The target was a thioredoxin from Acidobacteriota: MNRTRTAALALPLLALVSAGLTAGPAPQRAPVPAATPQELASLLGSGTWVIMEFGGEHCIPCKHMQPVLQDLRDAVGAKAVIRNFWIQDHPDVAQRHKIMLMPTQVVFNPKGEEVFRHMGYFPPAEFHAALQKLGIL

The starting binder was a nanobody (VHH): QVQLVESGGGLVQAGGSLRLSCAASGSIDDVLLAGWYRQAPGKQRELVATIYFNGMIMYADSVKGRFTISRDNAKNTVYLQMNSLKPEDTAVYYCRHQVFGAGGDAEYWGQGTQVTVSS

Predicted structure:
Amino acid sequence: MNRTRTAALALPLLALVSAGLTAGPAPQRAPVPAATPQELASLLGSGTWVIMEFGGEHCIPCKHMQPVLQDLRDAVGAKAVIRNFWIQDHPDVAQRHKIMLMPTQVVFNPKGEEVFRHMGYFPPAEFHAALQKLGIL
Amino acid sequence: QVQLVESGGGLVQAGGSLRLSCAASGSIDDVLLAGWYRQAPGKQRELVATIYFNGMIMYADSVKGRFTISRDNAKNTVYLQMNSLKPEDTAVYYCRHQVFGAGGDAEYWGQGTQVTVSS
């Protein structure tokens, strides 16, 4: 017998937009990981494109490449794996890939064959164009 | 921190030889790659030879068999022995060190030394 019993408890959980999450430092993308020799060996010929930057962790043009690599990682998505490779940790591997200065960018096709390389700082527009020509973008 | 000074350039007849030196002063710990570059008038600078900190060596195809890079750690000096010189080897030669130190990761360049090969 009570006609007035419409208690709708609405839980407003839409406030998870979490606007406070944007108040911190300028958004930073996760660092591009460094490959070990074992990871490099397993990636080559695995059926995926591999974009490798051979460099030094503290080399100035290598640091300038990091945001370029981060943007390209987002652009290529699952089509390619992008990694740093630190020459100081594994100079024998870098020598086998004929790295003569840092940074050097090398692109391997899904069969593990090198199909492209660039030495030095690689301007973003040119790097993007190279990946388009290769069919990665 | 590190200052690089090239020497040993000059004028030489085709077929002749020169030995370039790149002396480093100050602390040179953490050098990962040392190399020689050259720049001819109106051309872009090109890599000639590289020596890794562990002694491994690589050359540009254009100089293989004629040029030899070497290092004397006791003197903090990198050398480029240039044999069978050709007029197209005429350029300013620069040495470069690339380092991996955490405190001031830098590359260092020498001022350059002129090599002129007369025909």
């Amino acid at each position: 017998m009570n006609r007035t019993r419409t208690a709708a408890l609405a839980l407003p959980l839409l406030a998870l937009v979490s606007a406070g999450l944007t108040a911190g430092p300028a958004p930073q993308r996760a660092p591009v990981p460094a490959a070990t020799p074992q990871e490099l060996a397993s990636l080559l010929g695995s059926g995926t494109w591999v974009i490798m930057e051979f460099g030094g962790e503290h080399c100035i043009p290598c640091k300038h490449m990091q945001p370029v690599l981060q943007d390209l990682r987002d652009a290529v998505g699952a089509k390619a794996v992008i990694r740093n490779f630190w020459i100081q940790d594994h100079p024998d591997v870098a020598q086998r890939h004929k790295i003569m200065l840092m940074p050097t960018q090398v692109v391997f096709n899904p069969k593990g064959e090198e199909v492209f390389r660039h030495m030095g700082y690689f301007p973003p527009a040119e790097f993007h164009a190279a990946l388009q020509k290769l069919g990665i973008l | 921190q590190v200052q690089l000074v090239e020497s040993g350039g000059g004028l030489v007849q085709a077929g002749g030889s020169l030995r370039l030196s790149c002396a480093a002063s100050g602390s040179i710990d953490d050098v990962l790659l040392a190399g020689w570059y050259r720049q001819a008038p109106g051309k872009q600078r090109e890599l000639v030879a590289t020596i890794y900190f562990n002694g491994m060596i690589m050359y540009a195809d254009s100089v293989k068999g004629r040029f030899t890079i070497s290092r004397d750690n006791a003197k903090n000096t990198v050398y480029l022995q240039m044999n069978s010189l050709k007029p197209e080897d005429t350029a300013v030669y620069y040495c470069r060190h690339q380092v991996f130190g955490a405190g001031g990761d830098a590359e260092y360049w020498g001022q350059g030394t002129q090599v002129t090969v007369s025909s």

The site on the target took in His58 to Pro61, a helical patch (Ile87, Gln88, Pro91, Asp92, Ala94 and Gln95), a mostly hydrophobic loop (Lys98, Ile99, Met100, Leu101 and Met102) and the strand residue Met119. Numbering runs sequentially along each chain, not by an antibody scheme. Every structure and binding effect described here was a computational prediction, not a measurement.

## Mutant 1: T50V/Q98M/F100Q

For binding the target, T50V/Q98M/F100Q was predicted to be inferior to the starting design, which stayed the running best. The swaps removed polar groups at binder positions 50 (CDR2) and 98 (CDR3), and a ring at 100 (CDR3). Neither design docked convincingly, so no contacts could explain the drop.

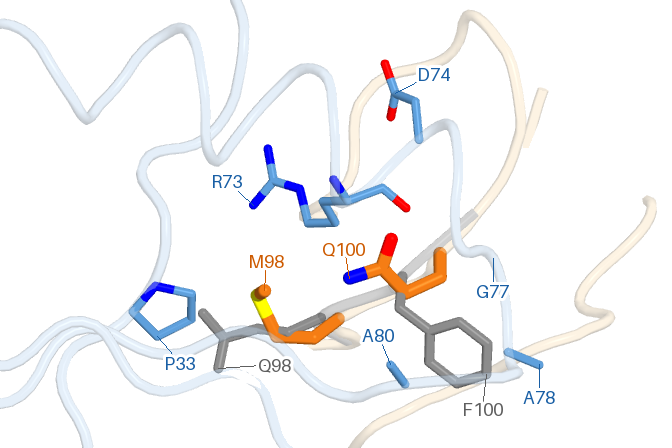
Q98M and F100Q are overlaid near target Pro33, Arg73 and Asp74, with old side chains gray, new ones orange and target residues blue. In every panel, a dashed line is a polar contact in that particular model; only those that persist from model to model count as bonds in the text.

## Mutant 2: M56Q/F100R/D105I

What M56Q/F100R/D105I did to modelled binding was weaken it. The binder became more polar at 56 in CDR2, while CDR3 gained a positive charge and lost a negative one. There was still no reliable placement, and no single swap could be blamed.

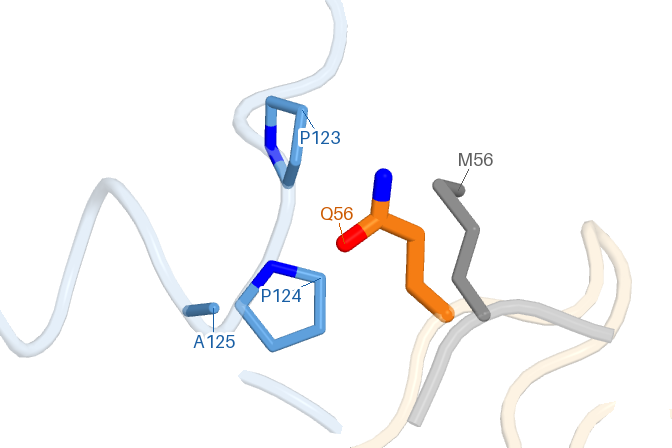
M56Q is overlaid near target Pro123, Pro124 and Ala125.

## Mutant 3: Y52I

The Y52I change seemed to hurt predicted binding. It replaced an aromatic ring and hydroxyl in CDR2 with a smaller, branched hydrocarbon. That suggested the tyrosine was useful, though neither complex was certain enough to show why.

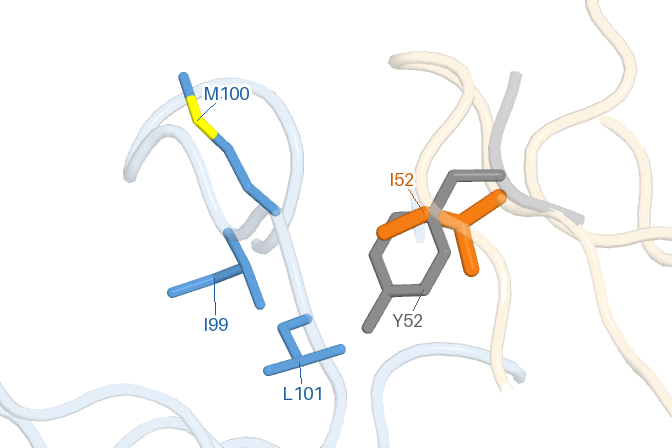
Y52I is overlaid near target Ile99, Met100 and Leu101.

## Mutant 4: I57T/V99A/G104S

Checked in silico, I57T/V99A/G104S looked like a large upgrade, and it became the running best. For the first time the nanobody had a well-defined position on the target. Its Thr57, in CDR2, made a hydrogen bond through its backbone to target Gln95. In CDR3, Ala99 just brushed target Met102, and Ser104 grazed target His58 and Ile60.

These were modest contacts for such a gain. Trimming two hydrophobic side chains may have let the loops settle, but the three swaps came together and none could be credited alone.

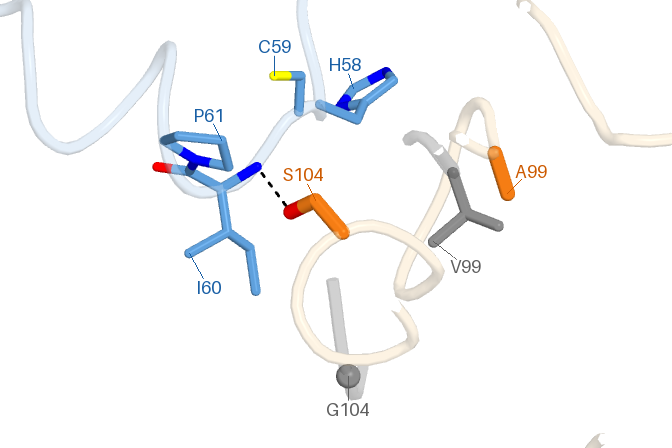
G104S and V99A are overlaid near target His58, Cys59, Ile60 and Pro61.

## Mutant 5: L32P

L32P made the binder inferior to the running best in predicted affinity. Leu32, in CDR1, had rested against target Ile87, Gln88 and Met102, whereas proline reached only Met102. Leucine's reach probably let it bridge the target's helical patch and loop, and proline may also have constrained CDR1.

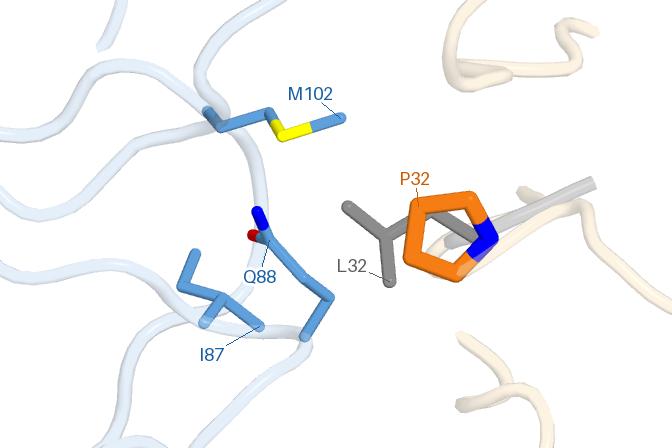
L32P is shown with target Ile87, Gln88 and Met102.

## Mutant 6: Y52H

Y52H weakened computed binding sharply. Binder Tyr52 had lain against target Ile87, Pro91, Ala94 and Gln95 while hydrogen bonding to the backbone of target Ile99. With histidine, the complex was no longer well defined. The smaller, more polar ring presumably could not both cover that surface and reach the backbone.

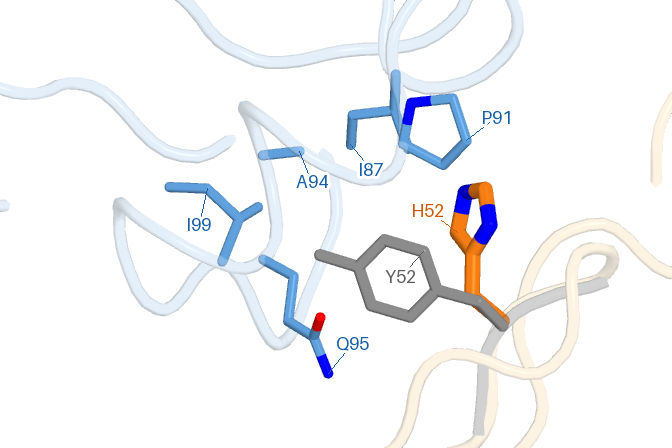
Y52H is overlaid among target Ile87, Pro91, Ala94, Gln95 and Ile99.

## Mutant 7: Y52S

The Y52S change seemed to hurt badly in the prediction. Again the tyrosine's contacts gave way to an uncertain placement. Serine kept a hydroxyl, but on a very short side chain. Together with the isoleucine and histidine results, this suggested that the position needed a large ring with a hydrogen-bonding group at its tip.

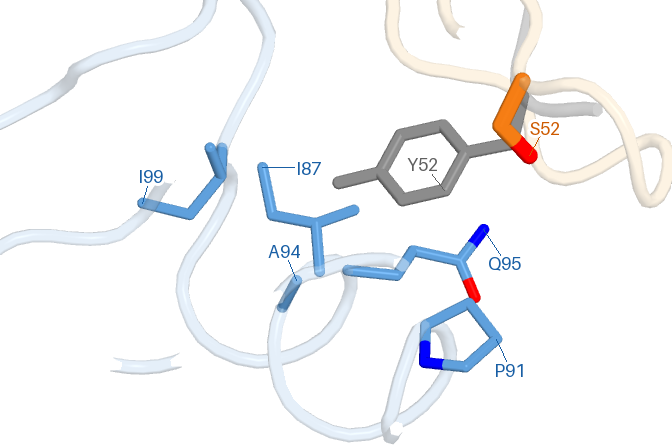
Y52S is overlaid among target Ile87, Pro91, Ala94, Gln95 and Ile99.

## Mutant 8: E107V

In silico, E107V looked like a downgrade. Glu107, in CDR3, had only skimmed target Pro61, and valine made no lasting contact. So small a loss hardly explained the result, and an effect on charge or loop shape was possible.

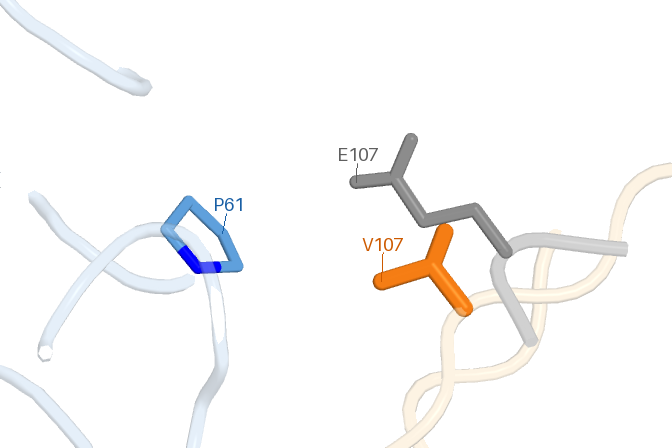
E107V is shown with target Pro61.

## Mutant 9: G103E

In terms of predicted binding, G103E was superior to the running best, and it was carried forward. Neither glycine nor glutamate at this CDR3 position stayed in touch with the target, so the contacts offered no explanation. Replacing a flexible glycine may have steadied the loop.

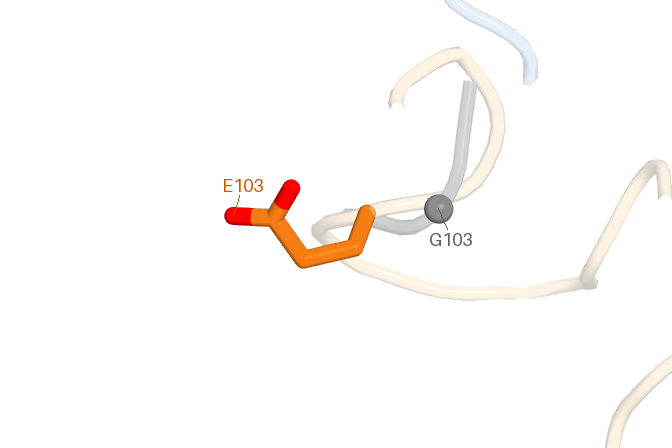
G103E is shown with no target residue near enough to draw.

## Mutant 10: T50F/Y52I/M56Y

What T50F/Y52I/M56Y did to expected binding was weaken it greatly. All three CDR2 residues had been engaged. Thr50 had touched target Met100 and hydrogen bonded to its backbone, Tyr52 had bonded to the backbones of target Gln95 and Ile99, and Met56 had lain across target Pro91, Asp92 and Gln95.

No dependable docking remained. Losing the tyrosine was a likely contributor, since Y52I had hurt on its own, but the two new rings may also have crowded the interface.

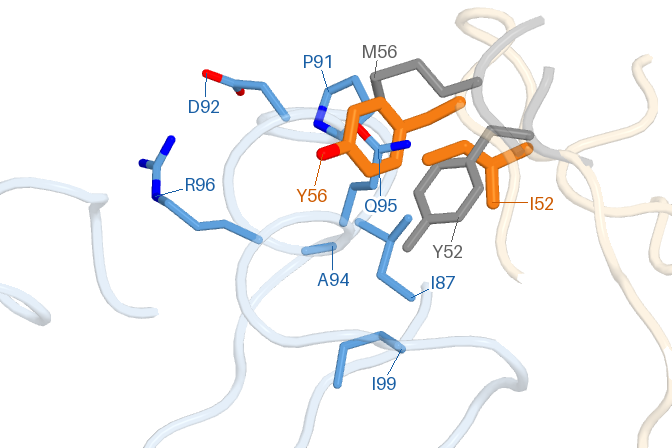
Y52I and M56Y are overlaid near target Ile87, Pro91, Asp92, Gln95 and Ile99.

## Mutant 11: S104A

The S104A change seemed to do essentially nothing to predicted binding, and serine was kept. Binder Ser104 had made a glancing contact with target Ile60, and alanine made no persistent one. The hydroxyl therefore appeared to contribute little.

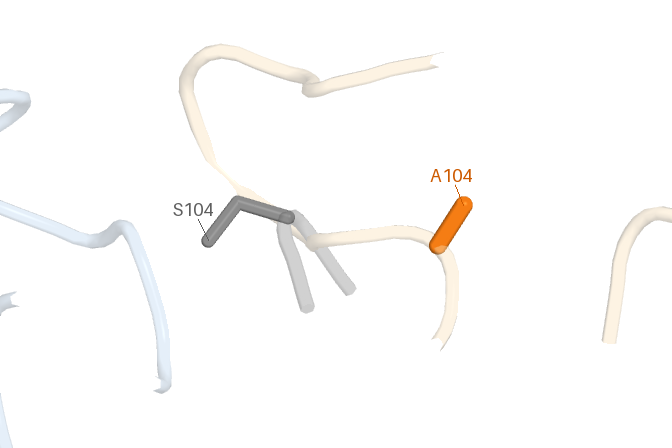
S104A is overlaid with no target residue near enough to draw.

## Mutant 12: F100W

Checked computationally, F100W looked like a wash, so phenylalanine stayed. Both rings at this CDR3 position leaned on target Gln88, and tryptophan added a backbone-to-backbone hydrogen bond with target Cys59. There seemed to be room for a bigger aromatic, but the extra bond brought no net benefit.

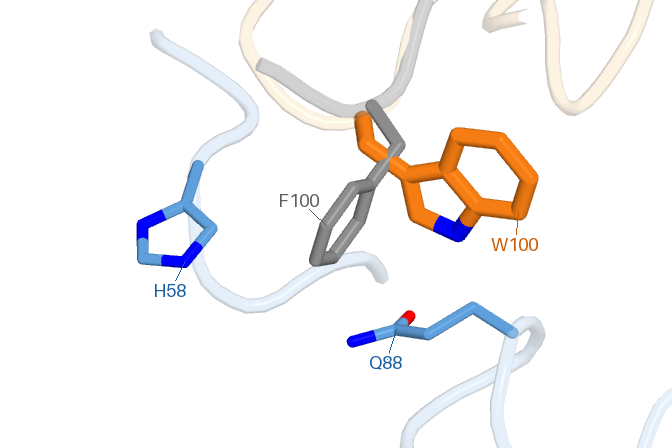
F100W is shown with target His58 and Gln88.

## Mutant 13: D105W

D105W left the binder far inferior to the running best in modelled binding. Asp105, in CDR3, had touched only target Pro61, while tryptophan spread over target Cys59, Ile60, Pro61 and Met102. Binder Phe100 also picked up target Gly56, Cys59 and Met102, but binder Leu32 lost target Ile87.

The bulky ring may have drawn CDR3 toward the target's cysteine region at the expense of the fit elsewhere. More contact did not mean a better predicted interface.

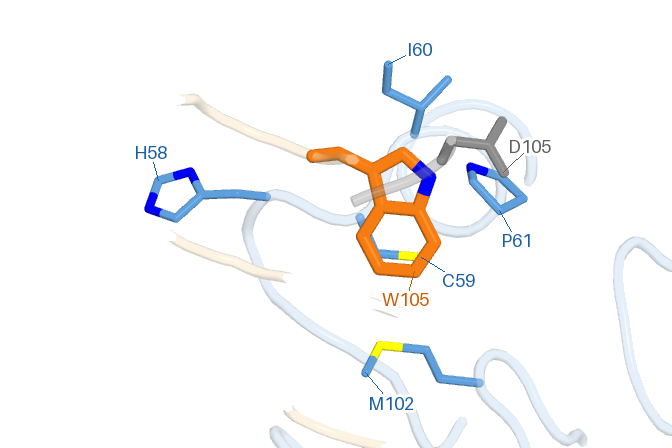
D105W is overlaid near target His58, Cys59, Ile60, Pro61 and Met102.

## Mutant 14: L32N

L32N weakened predicted binding severely. Asparagine held none of leucine's contacts with target Ile87, Gln88 and Met102. The nanobody shifted, and its Phe100 moved onto target Ile87 and Met102. Asparagine is close to leucine in shape but polar, so this result and the proline one pointed to a need for both reach and hydrophobicity.

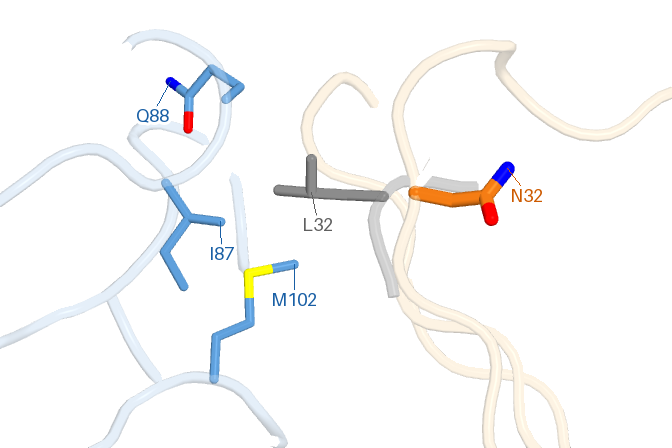
L32N is shown with target Ile87, Gln88 and Met102.

## Mutant 15: Y52M/N54D/D105S

The Y52M/N54D/D105S change seemed to hurt computed binding a great deal. Beforehand, binder Tyr52 had joined the target's helical patch and loop, Asn54 in CDR2 had touched target Pro91, and binder Asp105 had touched target Pro61. Afterward, no trustworthy arrangement emerged.

Methionine could not supply tyrosine's hydroxyl, which fitted the other swaps at 52. The new negative charge at binder position 54 may also have been unwelcome near target Asp92, but the effects could not be separated.

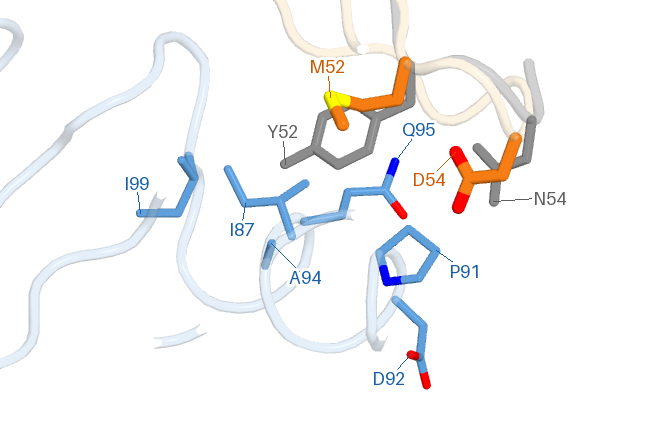
Y52M and N54D are overlaid near target Ile87, Pro91, Asp92, Gln95 and Ile99.

## Mutant 16: Q98E

In silico, Q98E looked like a major downgrade. Binder Gln98 had sat against target Met102 and hydrogen bonded to its backbone. Glutamate kept both interactions and added target Leu101, so the contacts alone did not explain the loss. The likely cost was burying a charge against a hydrophobic loop, since a carboxylate is much harder to strip of water than a neutral amide.

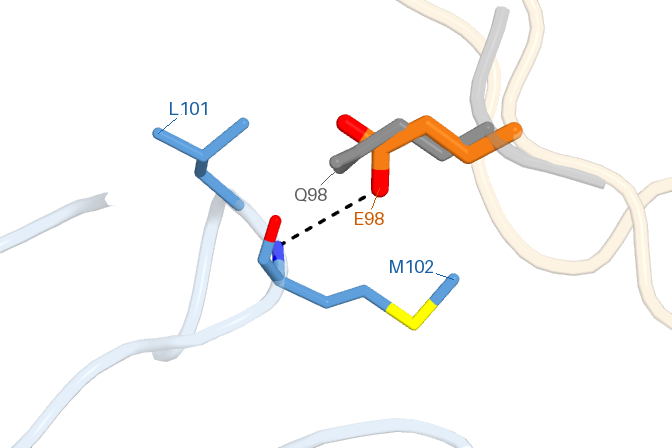
Q98E is shown with target Leu101 and Met102.

## Mutant 17: M58N

M58N was predicted to make the binder superior to the running best, and it was kept. Met58, in CDR2, had rested on target Gln95, Lys98 and Met100. Asparagine still lay against the latter two, and it hydrogen bonded to target Gln95 as well as to the backbones of target Gln95 and Ile99.

Binder Tyr52 also gained a bond to the backbone of target Ala94, while binder Met56 lost target Pro91. A short amide probably suited the exposed backbone where the target's helix ran into its loop.

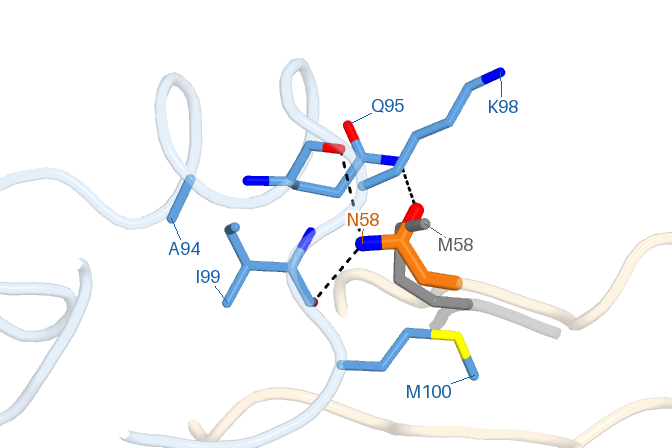
M58N is shown with target Ala94, Gln95, Lys98, Ile99 and Met100.

## Mutant 18: L33F

What L33F did to modelled binding was weaken it. Leu33, in CDR1, had nestled against target Leu101 and Met102. Phenylalanine kept those and added target Ile87 and Met100, but binder Leu32 lost target Gln88. The larger ring may have overfilled the space and displaced its neighbor.

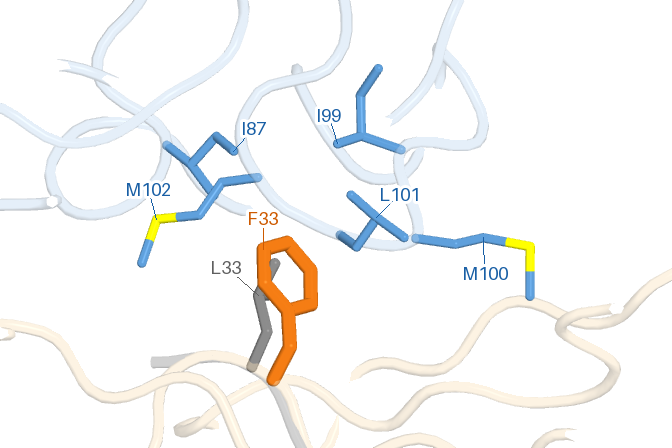
L33F is shown with target Ile87, Ile99, Met100, Leu101 and Met102.

## The resulting design

The best design overall was mutant 17, which carried I57T/M58N/V99A/G103E/G104S. It was predicted to bind far better than the start, with a confidently modelled interface.

Its sequence was: QVQLVESGGGLVQAGGSLRLSCAASGSIDDVLLAGWYRQAPGKQRELVATIYFNGMTNYADSVKGRFTISRDNAKNTVYLQMNSLKPEDTAVYYCRHQAFGAESDAEYWGQGTQVTVSS

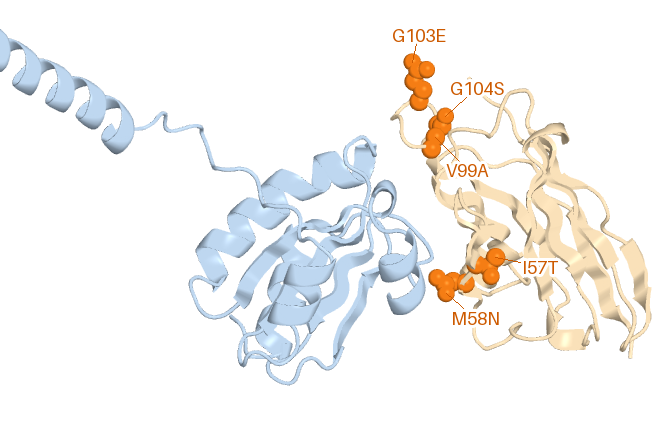
The whole complex is shown with the target pale blue, the binder pale orange and the side chains changed from the start as orange spheres.

## What this target wants

The predictions favored a binder whose CDR2 hydrogen bonded to the target's backbone from Ala94 to Met100. Binder Tyr52 was central, with its ring on the helical patch, and every mutant that replaced it fared worse. Small polar residues completed the network: binder Thr50, Thr57 through its backbone, and Asn58, which improved on methionine. Binder Phe53, Asn54 and Met56 covered target Pro91, Asp92 and Gln95, while framework Leu47 lay against target Met100.

Against target Ile87, Leu101 and Met102, the predictions favored leucines at binder positions 32 and 33 and a neutral glutamine at 98. Elsewhere in CDR3, either phenylalanine or tryptophan served at 100, and serine or alanine at 104. Glutamate was preferred at 103 and 107, for reasons the contacts did not reveal.

The things to avoid on the binder, going by these models, were losing Tyr52, shortening Leu32 or making it polar, putting a negative charge at 98, and placing large rings at 33 or 105, where added contacts came with weaker predicted binding.